Designing a minibinder for a DUF600 family protein

A site built largely from β-strands and loops poses a mixed chemical problem: a binder must cover greasy side chains while finding partners for the backbone and polar groups it takes away from water. Here the target is a DUF600 family protein from Gammaproteobacteria, and the binder is a 71-residue minibinder.

Target sequence (possibly one domain of the protein): MKEQEIYQRIGELLWSIMPEEAVRIDFLGDIYPEHYSGGAQWVLANGEDCYFPMGGRPYEIEREIIDLMHKLKEISSQEWTQYIFSLTNDMAFNIKFAYVPEDDSWGSLYMKGISDLTWEEADKYNIPREIWEERVKAKAEKQDS

Starting binder: MTEEERMLEKAIAAARAWYGPSLKEIELLEAERIPLDGGRSEGWRFTFLVVLKIRGKLKPPPYVVTIRVPQ

In silico complex, binder last:
């Protein structure tokens, strides 16, 4: 399966679950050696983020998108661990990738590592102060070596 | 305790470590024994729904969290 075919299929799947009131639907995820995650959320015209309820999630569609992203990673020439696939209500899509090393990653933090945050930002994500300090220090040490 | 239950405890611990204090609820959707290393060994795949609280608000999380636990 070619890269463009993967994007087209993901777009079709997202369109099939996109709520009528949404101006954009986003599929966010990550892929690491021993764990991965993914899920859809959408944005209203007023900018509010919305989510499927736990009992009403389109699990089969979301699982298929995750499988397609694993296939994309197998054929990708670029290293990445996280992604956001976005579809707007005019059927245009965009995909963004990030490389966030596993030891600098945090559940619910997308496209940035712990070490990329100020403390104020990290605190809002419930990142313990000591973990944040360790990651910032480790980043500084790598840049100096 | 069965092998599955022990491996599930490991998967839940990994999920709690991954989401930290943000993890409010976790629900097992699927548990599946899987081949690893091209069938040379086995492990488990656990798929969860999680509920997170971030910035003082309850938010639905990324829906599917799948964790591979080697035997």

All structures and binding changes here are computed; none is measured in a laboratory.

At the start, the binder's third strand pairs with the target's backbone at Glu34, Tyr36 and Gly38, while its first helix and the following loop lie against target Trp106 and Gly107. Each step makes one mutation in the binder and compares it with the reference, the best design so far.

Step 1. Is Pro61→Asn expected to increase the binder's affinity for the target? Result: Yes, a large increase is expected. In the third strand, proline only grazes target Arg57, and asparagine makes similarly light contact with target Ser37, Gly39 and Tyr110. The whole pose shifts, however: binder Trp18, Pro60 and Pro62 gain contacts with target Trp106, Met54 and Gly38, and binder Arg45 loses its like-charge encounter with target Arg63, though some second-strand packing goes too. Proline lacks a backbone NH and fits strands poorly, so a small polar replacement may let this strand settle better. The variant becomes the reference.

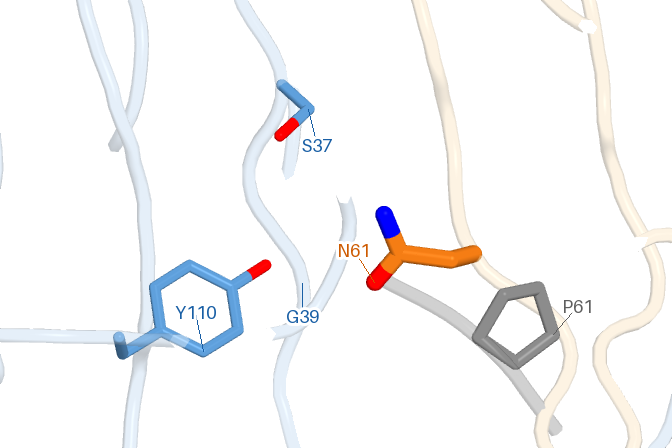
Pro61→Asn, with the old side chain gray, the new one orange, and target Ser37, Gly39 and Tyr110 blue. The close-ups each come from a single predicted structure, whose polar contacts are dashed; the text counts only contacts that most of the models share.

Step 2. If we introduce Asn61→Ile, does binding go down? Result: Yes, it is predicted to drop sharply. Asparagine sits lightly against target Ser37, Gly39 and Tyr110, whereas the isoleucine variant cannot be placed reliably, leaving no contacts to compare. A branched, nonpolar side chain may suit this spot poorly, and simply removing proline seems insufficient. Asn61 stays.

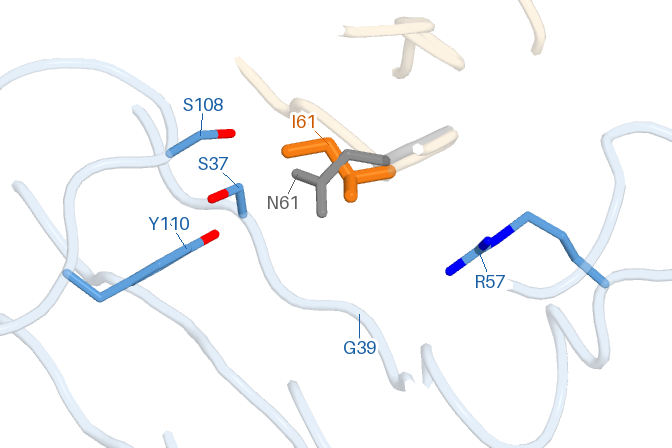
Asn61→Ile, laid onto the earlier design's pose, with target Ser37, Gly39 and Tyr110.

Step 3. Does Glu27→Ser raise, lower or preserve binding? Result: It is predicted to preserve it. Both side chains, on the first strand, only brush target Met54, which suggests that length and charge matter little here. The reference keeps Glu27.

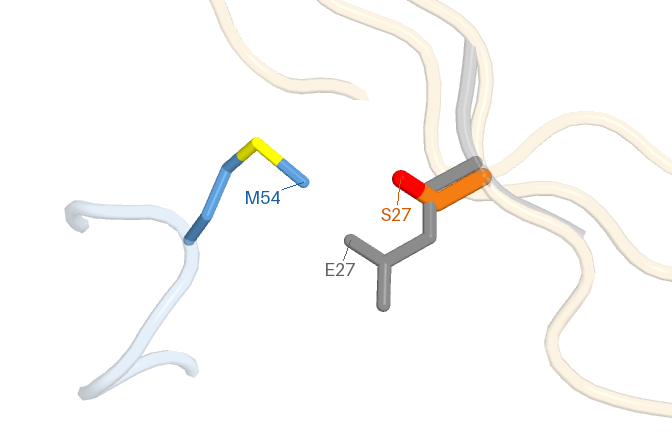
Glu27→Ser beside target Met54.

Step 4. Is the effect of Trp18→Leu on affinity positive, negative or null? Result: Strongly negative, as modelled. From the first helix, tryptophan rests against target Asp30, His35, Trp106 and Gly107 and hydrogen-bonds to Ser105. Leucine retains only the His35 and Gly107 contacts, including a backbone hydrogen bond to Gly107. It probably covers too little of this broad patch, and its side chain cannot hydrogen-bond. Trp18 stays.

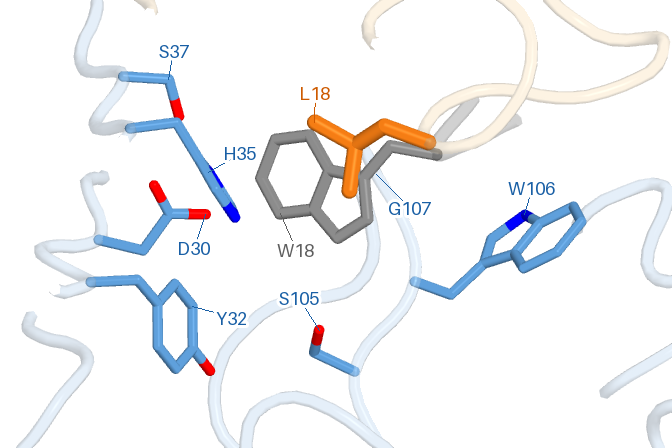
Trp18→Leu among target Asp30, His35, Ser105, Trp106 and Gly107.

Step 5. Would the Tyr19→Arg variant be preferred over the reference? Result: No, the reference is predicted to bind far better. Both residues reach target Gly107 from the first helix, and arginine adds a hydrogen bond to target Ser37. Meanwhile, binder Trp18 loses target Trp106, and binder Pro62 loses target Gly38. Perhaps the ring helps seat the helix, or a charge is costly to bury here; the contacts do not settle it. Tyr19 stays.

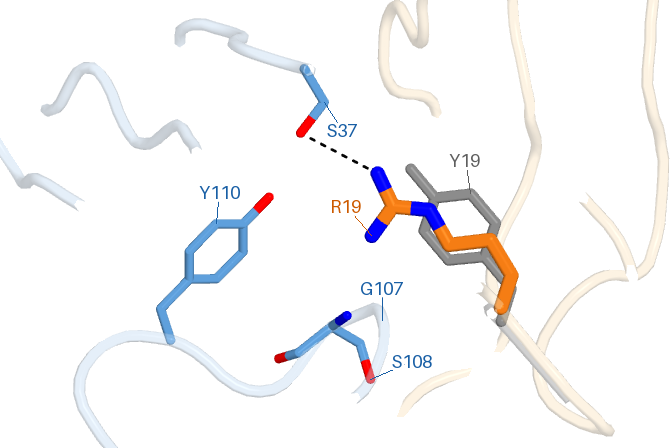
Tyr19→Arg with target Ser37, Gly107, Ser108 and Tyr110.

Step 6. Is Lys59→Gln worth making? Result: Not for binding; no change is expected. This third-strand residue lies against target Tyr51 either way. Glutamine adds a hydrogen bond to that tyrosine, which may merely replace one with water. Lys59 stays.

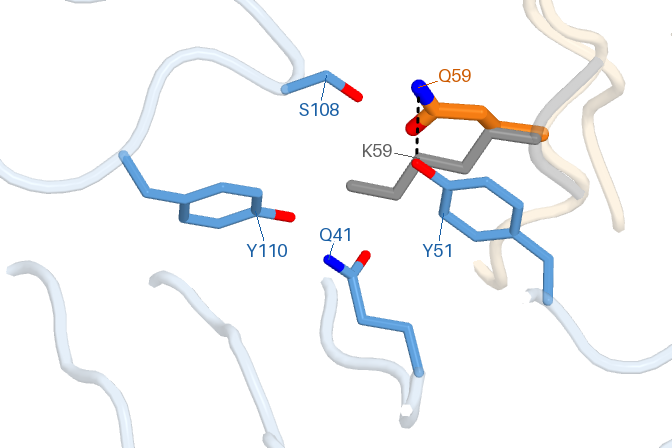
Lys59→Gln with target Gln41, Tyr51 and Tyr110.

Step 7. Is Pro21→Leu expected to increase affinity? Result: No, it is expected to stay about level. In the loop after the first helix, proline contacts target Trp106 and Pro128, while leucine only skims target Asn126. That packing appears dispensable, but with no gain the reference keeps Pro21.

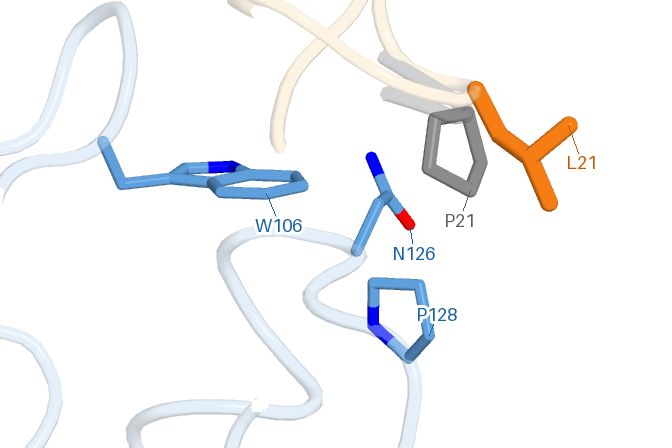
Pro21→Leu near target Trp106, Asn126 and Pro128.

Step 8. If we introduce Arg45→Trp, does binding go down? Result: Yes, predicted binding drops. On the second strand, arginine hardly reaches target Tyr36, whereas tryptophan presses against it, and binder Thr47 gains a hydrogen bond to target Tyr59. These added contacts do not explain the loss. Arg45 stays.

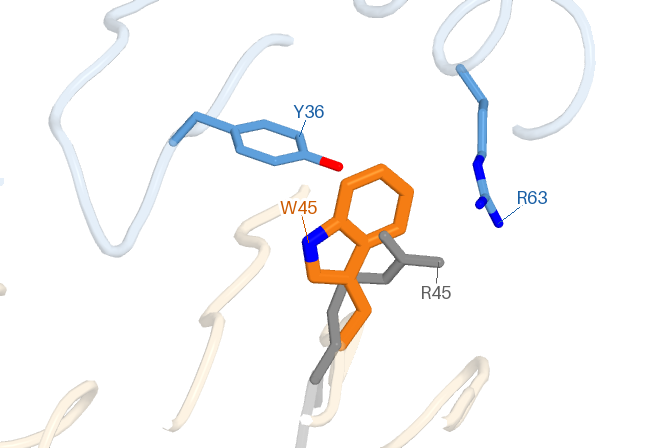
Arg45→Trp with target Tyr36 and Arg63.

Step 9. Does Ser22→Asp raise, lower or preserve binding? Result: It raises predicted binding. Serine, in the loop after the first helix, hydrogen-bonds to target Asn126; aspartate bonds to both Asn126 and Ser108. A carboxylate accepts hydrogen bonds through either oxygen, which plausibly suits this pair of donors. Binder Lys57 also engages target Glu48, Asp49 and Tyr51 and may contribute, although some other contacts are lost. This variant becomes the reference.

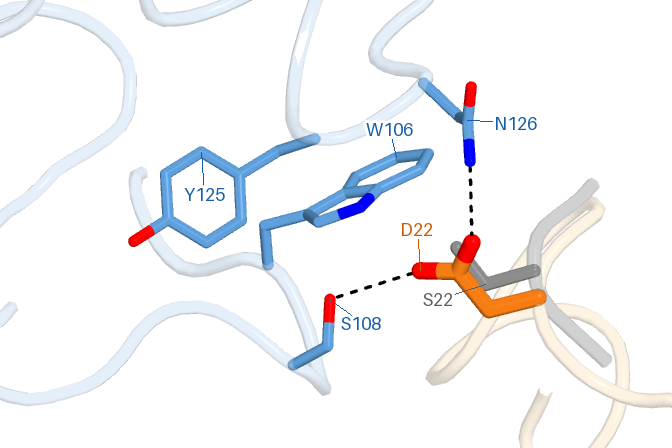
Ser22→Asp with target Ser108, Tyr125 and Asn126.

Step 10. Is the effect of Asp22→Phe on affinity positive, negative or null? Result: Negative, with a large computed loss. Phenylalanine leans on target Ser108 and Tyr125 but gives up the hydrogen bonds to Ser108 and Asn126. Covering polar groups without satisfying them is the likely cost. Asp22 stays.

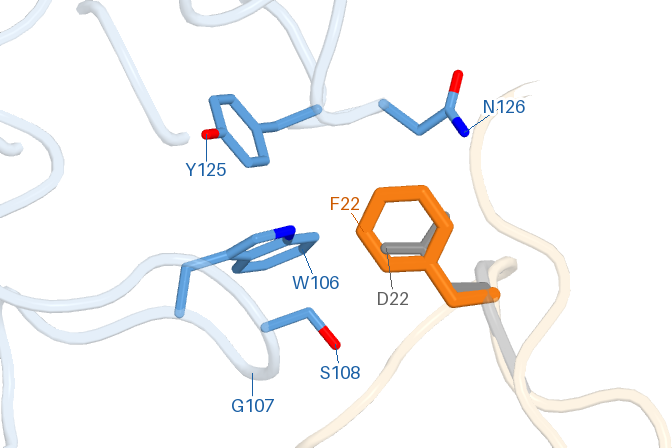
Asp22→Phe among target Trp106, Ser108, Tyr125 and Asn126.

Step 11. Would the Val65→Thr variant be preferred over the reference? Result: No, neither is predicted to bind better. On the third strand, valine's packing against target His35 gives way to a hydrogen bond with the backbone of target Glu34. The side chains have similar shapes, and the trade seems even. Val65 stays.

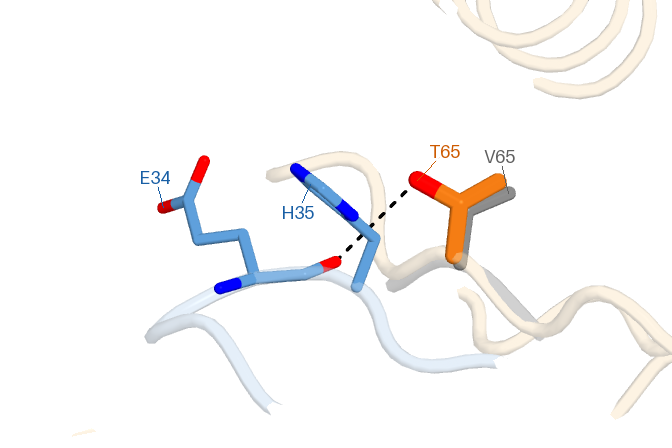
Val65→Thr beside target Glu34 and His35.

Step 12. Is Lys57→Ile worth making? Result: Probably not; binding is predicted to fall steeply. This third-strand lysine forms a salt bridge with target Glu48, hydrogen-bonds to the Asp49 backbone and lies against Tyr51. Isoleucine keeps only the Tyr51 contact, suggesting that this acidic patch rewards lysine's charged tip. Lys57 stays.

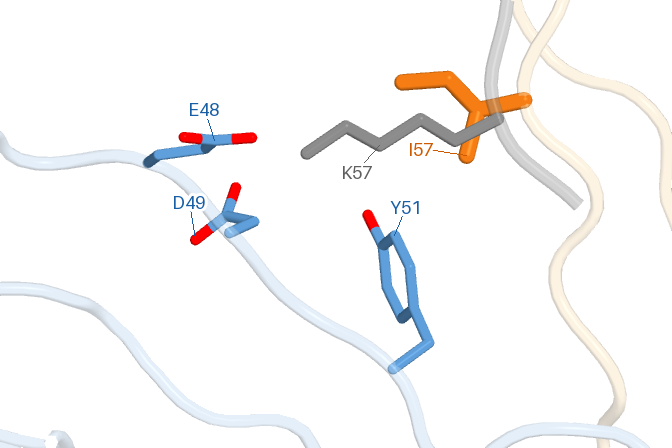
Lys57→Ile with target Glu48, Asp49 and Tyr51.

Step 13. Is Trp18→Tyr expected to increase affinity? Result: No, essentially no change is expected. Tyrosine keeps the helix's contacts with target His35, Ser105 and Gly107, loses Tyr32, and gains Trp106 and a hydrogen bond to Asp30. Set beside leucine in step 4, this suggests that the patch favors a broad aromatic ring with a polar group. The reference keeps Trp18.

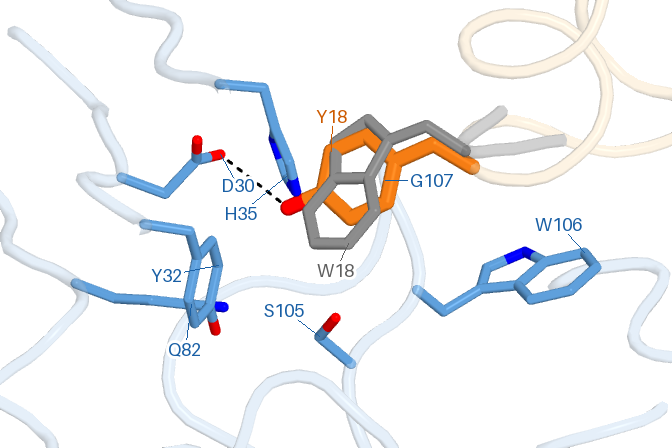
Trp18→Tyr among target Asp30, Tyr32, His35, Ser105, Trp106 and Gly107.

Step 14. If we introduce Asp22→Asn, does binding go down? Result: Yes, modelled binding drops a long way. Asparagine still links the loop to target Asn126, but bonds to the Tyr125 backbone instead of Ser108. Since size hardly changes, the likely cause is the lost charge or the exchange of an acceptor oxygen for a donor group. Asp22 stays.

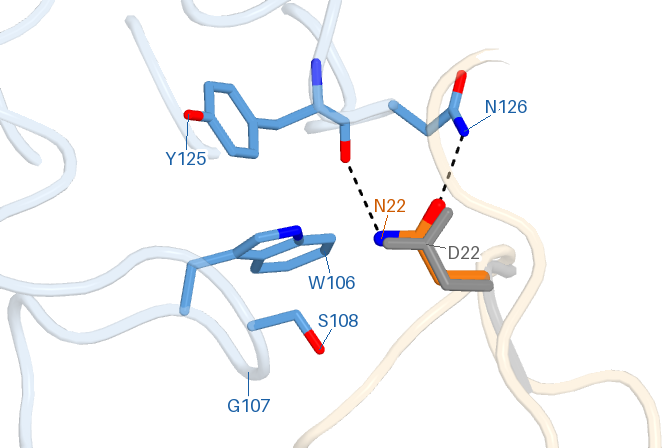
Asp22→Asn with target Ser108, Tyr125 and Asn126.

Step 15. Does Pro62→Glu raise, lower or preserve binding? Result: It is predicted to raise it. This third-strand proline rests on target Tyr59. Glutamate instead forms a backbone hydrogen bond with target Gly38, makes a salt bridge with Arg63 and contacts Ile66. Next door, binder Asn61 now meets target Gly38 and bonds to the Gly39 backbone. Both the restored backbone NH and the complementary charge may help. This variant becomes the reference.

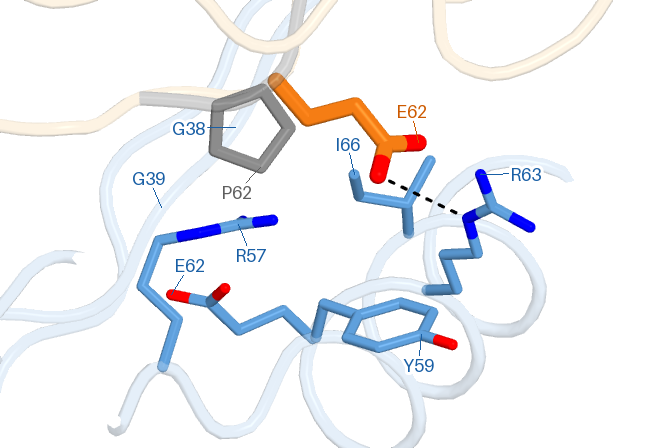
Binder Pro62→Glu with target Gly38, Gly39, Tyr59, Arg63 and Ile66.

Step 16. Is the effect of Glu9→Ala on affinity positive, negative or null? Result: Null, as computed. Neither side chain makes lasting contact with the target from this part of the first helix, so there is probably little to gain or lose. Glu9 stays.

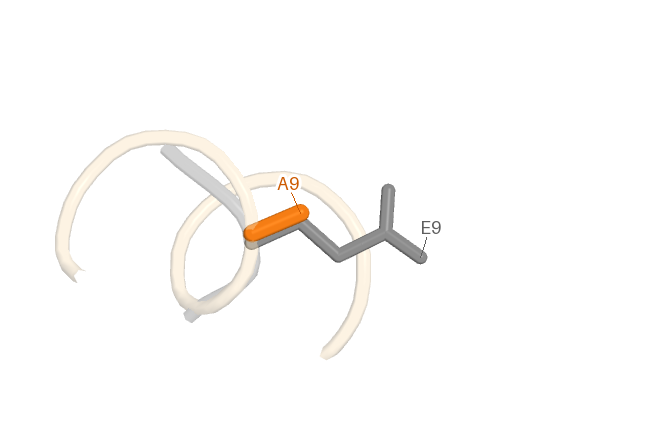
Glu9→Ala, with no target residue near enough to draw.

Step 17. Would the Leu29→His variant be preferred over the reference? Result: No, they are predicted to bind about equally. On the first strand, leucine only grazes target Arg57 and Arg63, and histidine finds no consistent partner. The position appears peripheral, and Leu29 stays.

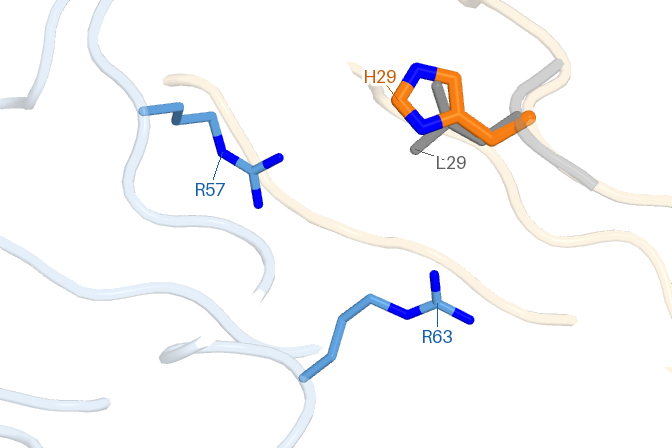
Leu29→His with target Arg57 and Arg63.

The best design overall comes from step 15 and carries Pro61→Asn, Ser22→Asp and Pro62→Glu. It is predicted to bind far better than the starting binder, with a confidently modelled interface.

Final binder: MTEEERMLEKAIAAARAWYGPDLKEIELLEAERIPLDGGRSEGWRFTFLVVLKIRGKLKPNEYVVTIRVPQ

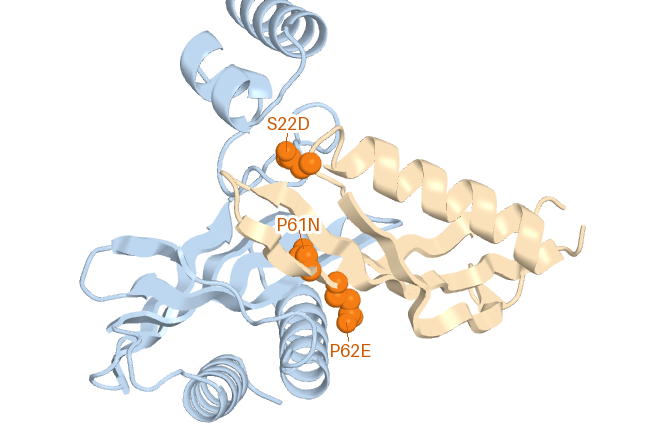
The final complex, with the target pale blue, the binder pale orange and the side chains that differ from the start as orange spheres.

What does this target want from a binder? The predictions favor a strand that pairs with its backbone. Binder Glu62, Val64 and Thr66 bond to target Gly38, Tyr36 and Glu34, a pairing shifted by two residues from the start. Along that strand, they favor a small polar asparagine at 61, a glutamate at 62 facing target Arg63, and a lysine at 57 facing target Glu48. In the binder's helix and loop, they favor tryptophan or tyrosine at 18, tyrosine at 19, and an aspartate at 22 that bridges target Ser108 and Asn126.

Binder positions 9, 21, 27, 29, 59 and 65 tolerate the replacements tried, without predicted gain. The predictions argue against proline at 61 or 62, leucine at 18, arginine at 19, tryptophan at 45, and nonpolar replacements at 22, 57 or 61. At 22, even the closely related asparagine is best avoided.